User: The target is a membrane protein from Enterobacteriaceae, possibly just one domain of it: MVTIVRASDIGKPCSPFMSYASGAVLAEQRGDFQKAAEVWSKALVFAHNAVNRQWAGSRIEFCSNAVHRGWGVPDESETV

The starting binder is a nanobody: QVQLQESGGGLVQPGGSLRLSCAASGSLSSILIMGWYRQAPGKQRELVAAITSRGITAYADSVKGRFTISRDNAKNTVYLQMNSLKPEDTAVYYCTALPFGSNDEYWGQGTQVTVSS

A model of the two together, with the target as the first chain:
Amino acid sequence: MVTIVRASDIGKPCSPFMSYASGAVLAEQRGDFQKAAEVWSKALVFAHNAVNRQWAGSRIEFCSNAVHRGWGVPDESETV
Amino acid sequence: QVQLQESGGGLVQPGGSLRLSCAASGSLSSILIMGWYRQAPGKQRELVAAITSRGITAYADSVKGRFTISRDNAKNTVYLQMNSLKPEDTAVYYCTALPFGSNDEYWGQGTQVTVSS
């Protein structure tokens, strides 16, 4: 998979927004949607443009819905 | 194509309270995030509080525990209850709205909040 680097990210130090966004992405990847929603909410505080606000907000909505629906972490107590 | 109308700003003594309101009107799509930014003279604009369509909130550390954001999605209206106000909360407060799937973010004209010491 090829990671596409946005022009806004080229040559910039890691911002507080990107620090939280990266942590939230890692939490999503491990299925910890409650943690991901929390970290995306911290990222939103540092989103200074509409693109980053759209990204963080959309991921908050996705992760919050995933928690509500019980997605992500398998229920090992029900496995035979 | 969307208008944001702020209200509720004014002059208040330290320790006092104000409630800001912001209603969105015009050609609306579903709104993903509504929120409040503030800017004091000579300072950079900062987020105060934001709320998503599902009711998930975010707050700046400087206001957490004192300010509460809420949203009425049916009315496309956001409220900011500001308690325990301090002189450093003095700023122009701007309402914002970001529609789902769009980078066309809308901003209100701003409302002045002054906390006199």
């Amino acid at each position: 998979m090829v990671t596409i680097v946005r022009a806004s990210d080229i040559g910039k130090p890691c911002s507080p927004f990107m620090s939280y966004a990266s942590g939230a992405v890692l939490a999503e990847q491990r299925g910890d949607f409650q943690k991901a929603a929390e970290v995306w909410s911290k990222a939103l505080v540092f989103a200074h443009n509409a693109v980053n606000r759209q990204w963080a907000g959309s991921r908050i909505e996705f992760c919050s819905n995933a928690v509500h629906r019980g997605w992500g972490v398998p229920d090992e107590s029900e496995t035979v | 194509q969307v208008q944001l109308q702020e209200s509720g700003g004014g002059l208040v003594q330290p320790g006092g309270s104000l409630r800001l309101s912001c209603a969105a009107s015009g050609s609306l799509s579903s709104i993903l995030i509504m929120g409040w930014y503030r800017q004091a003279p000579g300072k950079q604009r900062e987020l105060v509080a934001a709320i998503t369509s599902r009711g998930i909130t975010a707050y700046a550390d400087s206001v957490k525990g004192r300010f509460t954001i809420s949203r009425d999605n049916a009315k496309n209206t956001v409220y900011l209850q500001m308690n325990s106000l301090k002189p450093e909360d003095t700023a122009v407060y701007y309402c914002t709205a970001l529609p789902f799937g769009s980078n066309d973010e809308y901003w209100g004209q701003g409302t002045q909040v002054t906390v006199s010491s």

Where do they meet?

Expert: The site is a helical surface spanning target residues S41 to H68. The binder's CDR1 lies across the middle, CDR2 gathers around target E61, and CDR3 meets target R53 and Q54. Numbering is sequential along each chain, without an antibody scheme. All structures and binding effects here are computed rather than measured.

User: What does A58->G/P99->I do to the binder?

Expert: It is expected to hurt badly. Binder A58 in CDR2 rests against target S41, and P99 in CDR3 makes a backbone hydrogen bond to target Q54. The variant has no reliable placement. Both mutations may loosen their loops, but their effects cannot be separated.

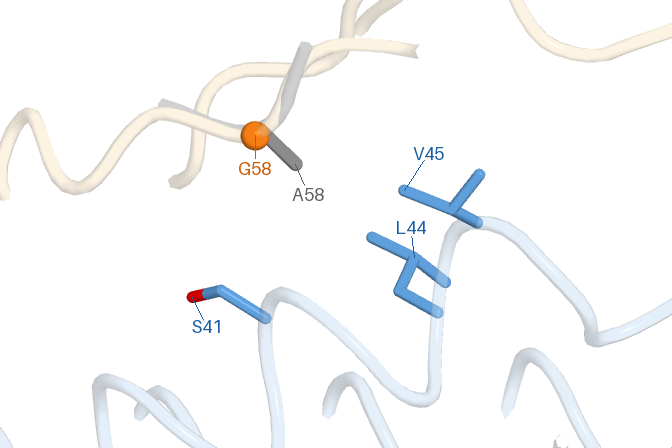
A58->G is shown near target S41, L44 and V45, with the old side chain gray, the new one orange and target residues blue. In every panel, a dashed line is a polar contact in that particular model; the text follows the consensus of the predictions, so the two can differ.

User: What about M34->N/Y59->D?

Expert: This variant is superior by the score and becomes the running best. Binder position 34 in CDR1 has no stable target contact before or after, and position 59 in CDR2 only grazes target V45 either way. Binder N103 gains packing against target A50, but the mutated residues' own contacts do not explain the improvement.

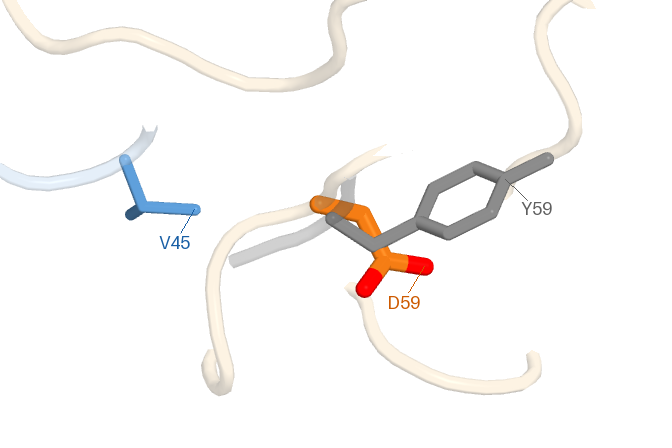
Y59->D is shown beside target V45.

User: And R54->L/N103->I?

Expert: The pair is far inferior by the score. Binder R54 in CDR2 has a backbone hydrogen bond to target E61, another bond to S64, and packing against E61 and N65. Leucine lies against E61 and S64 with neither bond. In CDR3, isoleucine only skims target A50 and V51, where N103 packs. Either loss could matter.

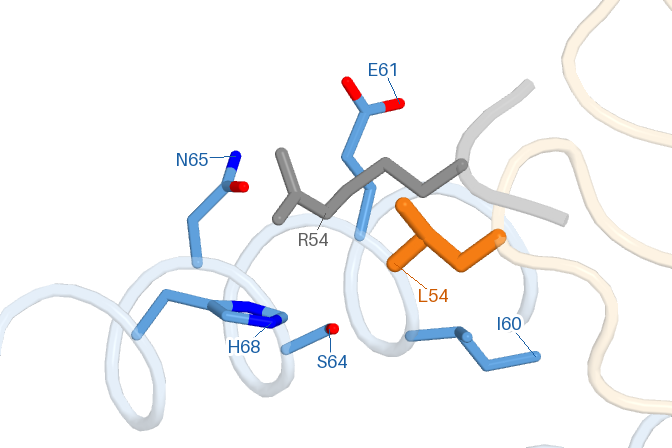
R54->L is shown with target I60, E61, S64, N65 and H68.

User: How does L32->F/E105->R fare?

Expert: It is expected to hurt greatly. Binder L32 in CDR1 fits against target Q54, G57, S58 and E61, while E105 in CDR3 forms a salt bridge with target R53. No dependable pose emerges for the variant. The ring may crowd the helix, and the new arginine may repel target R53.

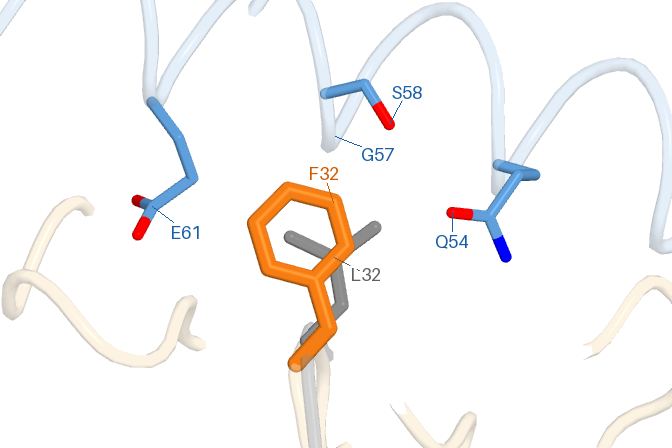
L32->F is overlaid on the earlier pose, near target Q54, G57, S58 and E61.

User: What happens with I56->V?

Expert: This mutation is expected to help, and it joins the running best. In CDR2, isoleucine touches target I60 and S64, whereas valine touches only I60. Trimming a carbon may preserve the useful hydrophobic contact while leaving more room around S64.

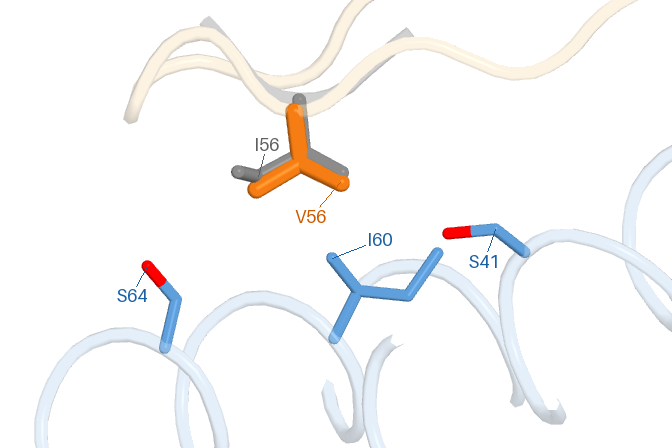
I56->V is shown with target S41, I60 and S64.

User: And L32->Y/D59->L?

Expert: By the score, it is far inferior. Tyrosine keeps leucine's packing and adds hydrogen bonds to target E61 and the backbone of G57 and S58. Binder position 59 still only grazes target V45. Although binder A58 and L98 gain contacts, I33 loses target L44 and G57, and T52 loses target I60. The larger ring may win its bonds at the expense of neighboring packing.

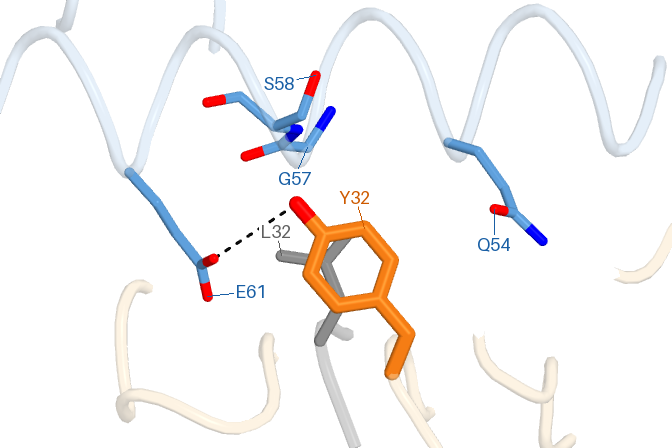
L32->Y is shown against target Q54, G57, S58 and E61.

User: What about L32->V/R54->Q?

Expert: Together they are expected to hurt severely. The variant cannot be placed with confidence, so its contacts are unknown. Valine may be too short to cover leucine's patch around target G57, and glutamine lacks the charge and reach that arginine brings to target E61, S64 and N65.

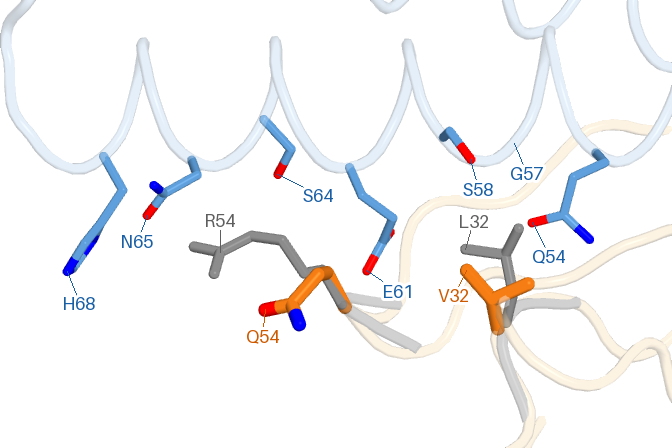
L32->V/R54->Q is overlaid on the earlier pose, with target Q54, G57, S58, E61, S64, N65 and H68.

User: What does R54->H do alone?

Expert: It leaves the design far inferior by the score. Histidine keeps the backbone bond and packing at target E61 and even adds a hydrogen bond there, but loses target S64 and N65. This suggests that arginine's reach along the helix matters, perhaps along with its positive charge.

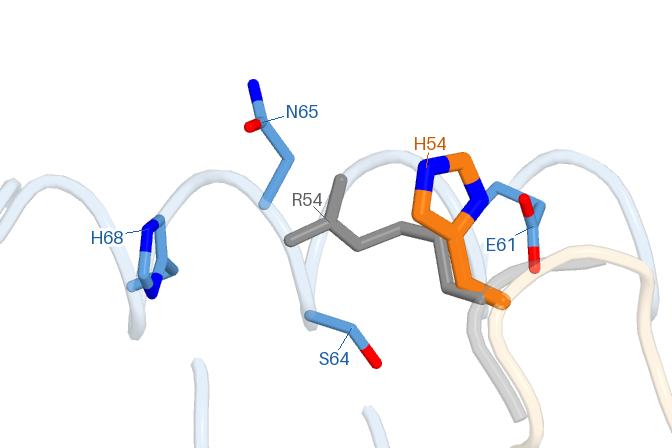
R54->H is shown with target E61, S64, N65 and H68.

User: How about S53->A/G101->R?

Expert: The pair is expected to help, and both mutations are carried forward. In CDR2, alanine gives up serine's hydrogen bond to target E61 and hardly touches it. In CDR3, arginine keeps glycine's backbone bond to target Q54. These contacts do not account for the gain, though the serine bond appears dispensable.

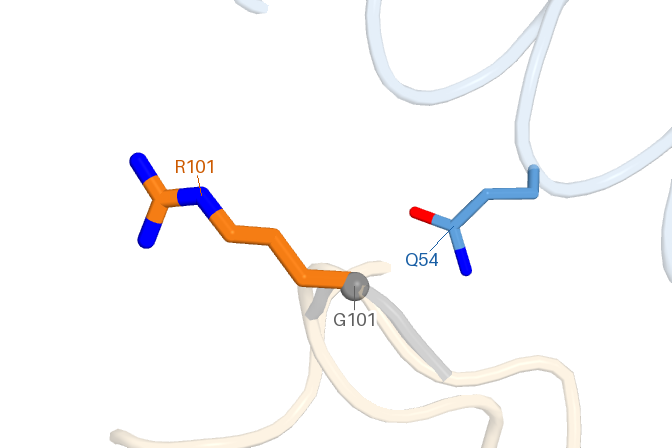
G101->R is shown beside target Q54.

User: And R54->P?

Expert: Proline is expected to hurt a great deal. It touches target I60 in place of E61, S64 and N65, and has no backbone NH to donate a hydrogen bond. The disruption spreads: binder T52 loses its bond to target E61, and L32 loses target Q54 and E61. New packing of binder F100 against E61 apparently does not compensate.

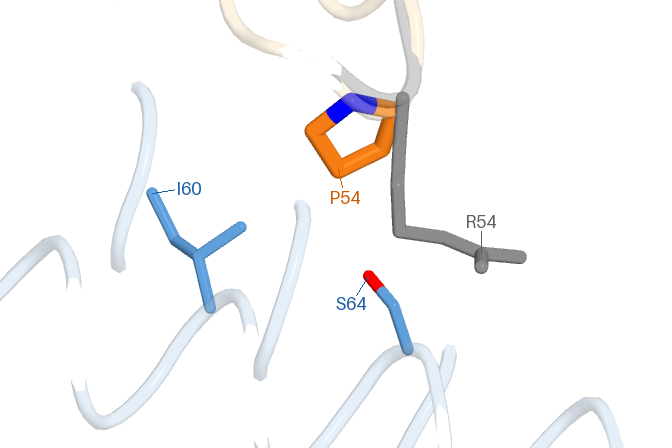
R54->P is shown near target I60 and S64, with the old binder overlaid on the new pose.

User: What about R54->Y?

Expert: Tyrosine is far inferior by the score. No trustworthy pose is predicted. A rigid, neutral ring is probably a poor substitute for a flexible, positive chain running from target E61 to S64 and N65.

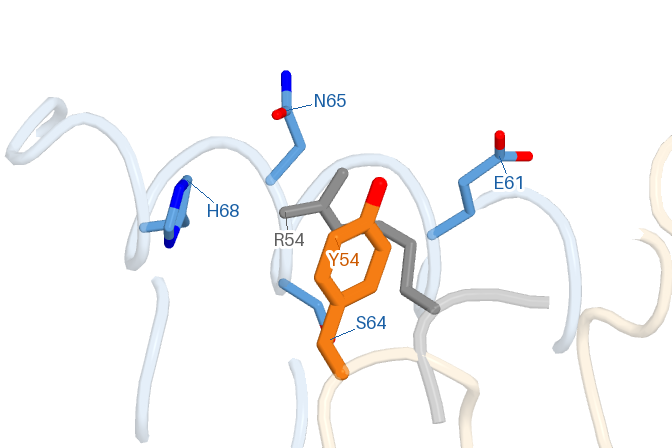
R54->Y is shown with target E61, S64, N65 and H68.

User: How does A53->H/P99->N compare?

Expert: By the score, it is inferior to the running best. Binder position 53 stays at the fringe of target E61, and position 99 keeps its backbone bond to target Q54. Another backbone bond to Q54 shifts from binder R101 to F100, while binder L47 gains target L44. Removing proline may rearrange CDR3, though the histidine could also contribute.

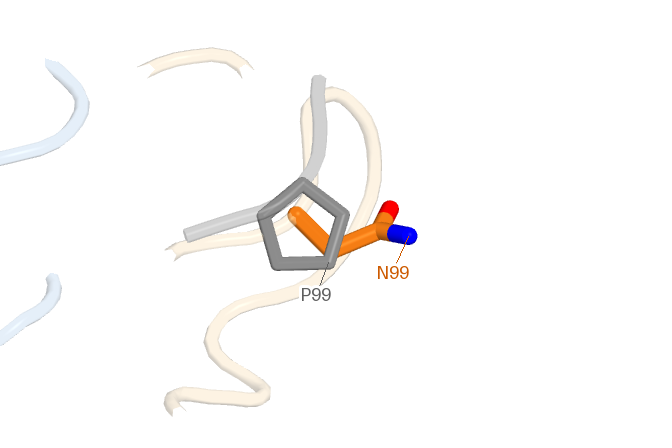
P99->N is shown with no target residue near enough to draw.

User: What does A58->E do?

Expert: It is expected to hurt sharply. The binder's small alanine sits against target S41, and with glutamate the complex has no reliable arrangement. A longer, charged side chain may not fit so close to the helix.

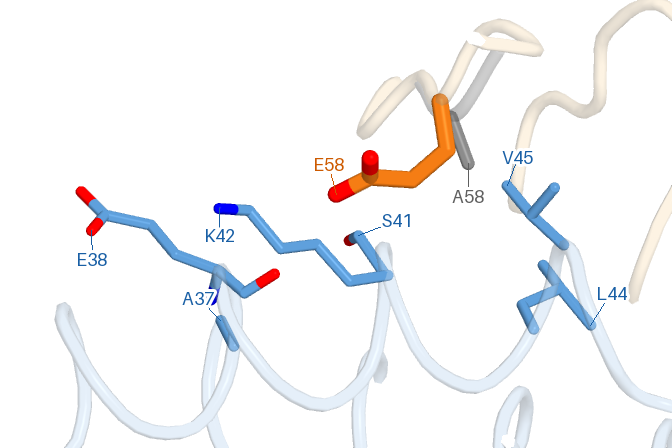
A58->E is overlaid on the earlier pose, among target A37, E38, S41, K42, L44 and V45.

User: And R54->N/A58->F?

Expert: This variant is far inferior by the score, and its placement is uncertain. Asparagine is probably too short to reproduce arginine's contacts with target E61, S64 and N65, while phenylalanine may collide with the helix at target S41. Neither can be singled out.

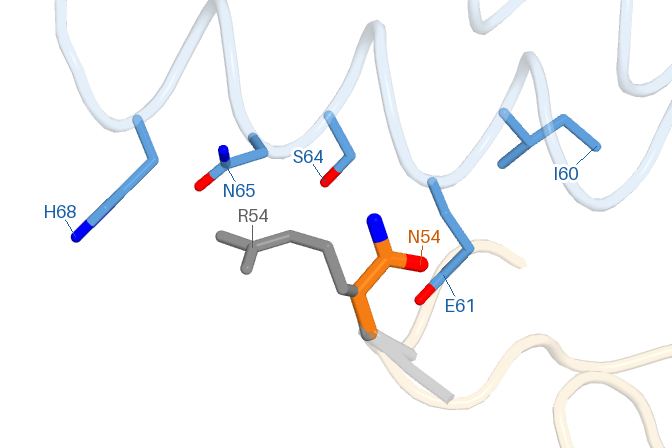
R54->N is overlaid on the earlier pose, near target I60, E61, S64, N65 and H68.

User: What happens with I33->L?

Expert: It comes out about level, so the running best keeps isoleucine. At this CDR1 position, leucine retains packing against target L44 and R53 but loses G57. A similar hydrophobic side chain seems sufficient despite the different branching.

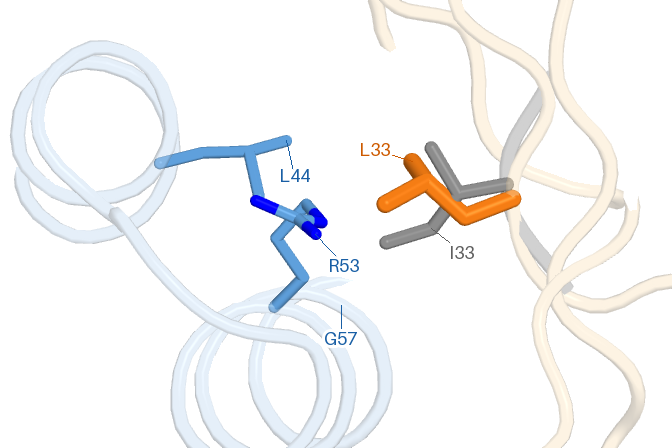
I33->L is shown with target L44, R53 and G57.

User: How about E105->N?

Expert: That mutation is expected to hurt. Neutral asparagine still touches target R53 but cannot form glutamate's salt bridge. Binder N103 also loses target A50 and V51, suggesting that the charge pair helps hold this part of CDR3 in place.

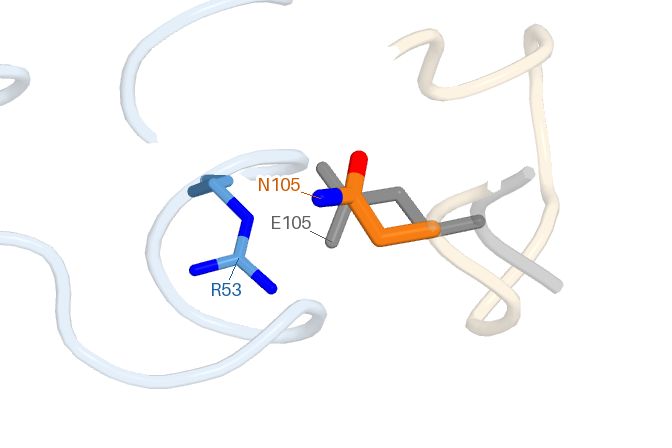
E105->N is shown beside target R53.

User: And R101->G/S102->N?

Expert: Little change is expected, and the running best stands. Both CDR3 positions keep their backbone bonds to target Q54, and binder N103 adds a hydrogen bond to it. Contact through the backbone may explain why these side chains can vary.

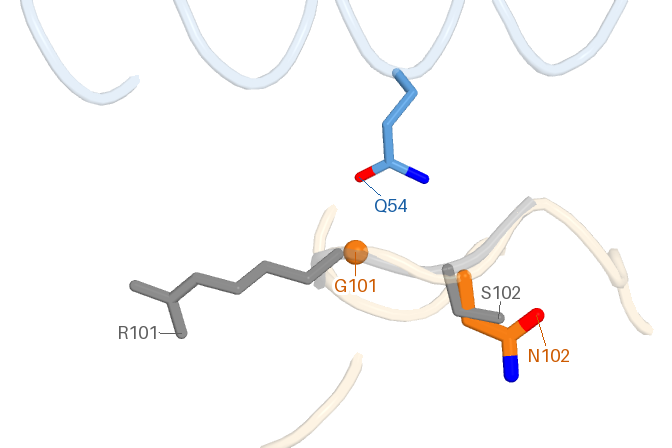
R101->G/S102->N is shown with target Q54.

User: What about A53->K/A58->S?

Expert: By the score it is roughly a tie, and neither mutation is kept. Lysine, like alanine, scarcely reaches target E61. Serine preserves the packing against target S41 and adds a hydrogen bond to its backbone. It seems small enough to fit, though the pair brings no net benefit.

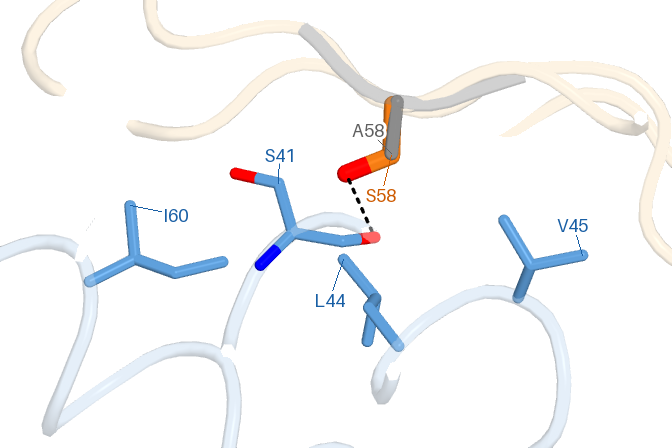
A58->S is shown with target S41, L44, V45 and I60.

User: How does L32->Q fare?

Expert: It is expected to hurt substantially. Glutamine forms hydrogen bonds to target S58 and the backbone of Q54, but its packing shrinks to Q54 alone. Despite new contacts from binder A50, A53 and L98, binder I33 loses target L44 and G57, and R54 loses its bond to target S64. The added polar bonds seem a poor trade for leucine's fit.

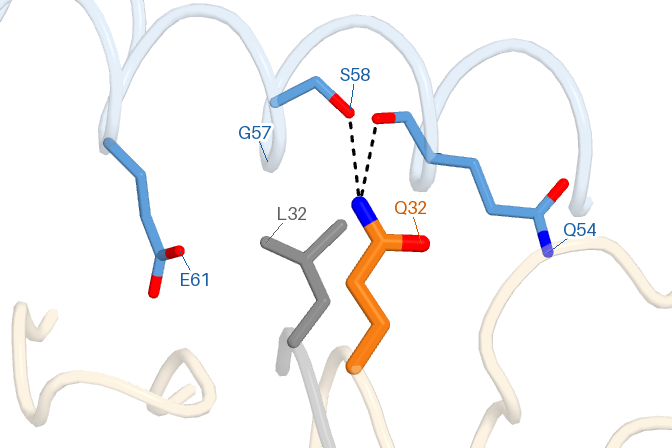
L32->Q is shown against target Q54, G57, S58 and E61.

User: Which design is best overall?

Expert: The one carrying M34->N/S53->A/I56->V/Y59->D/G101->R is far superior to the start by the score, and its interface is predicted with confidence.

Its sequence is: QVQLQESGGGLVQPGGSLRLSCAASGSLSSILINGWYRQAPGKQRELVAAITARGVTADADSVKGRFTISRDNAKNTVYLQMNSLKPEDTAVYYCTALPFRSNDEYWGQGTQVTVSS

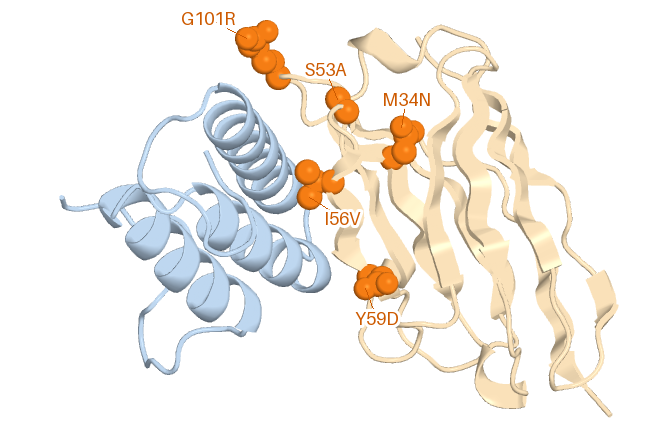
The whole complex is shown with the target pale blue, the binder pale orange and side chains that differ from the start as orange spheres.

User: What does this target want from a binder?

Expert: The predictions favor medium-sized aliphatic side chains in CDR1: leucine at 32 against the target helix from Q54 to E61, and isoleucine or leucine at 33 against target L44 and R53. In CDR2 they favor arginine at 54, spanning target E61, S64 and N65, where every variant replacing it fares far worse. Valine at 56 suits target I60, and a small alanine or serine at 58 suits target S41. Binder T52 bonds to target E61, while framework Y37 and L47 meet target R53 and V45, though no variant tests these three.

In CDR3, the predictions favor glutamate at 105 opposite target R53, and a loop that presents its backbone to target Q54, probably helped by proline at 99. Binder positions 53, 101 and 102 appear more forgiving.

They argue against aromatic or polar residues at binder position 32, bulk or negative charge at 58, and removing the charge at 54 or 105. Extra hydrogen bonds are not expected to improve binding when the surrounding packing is lost.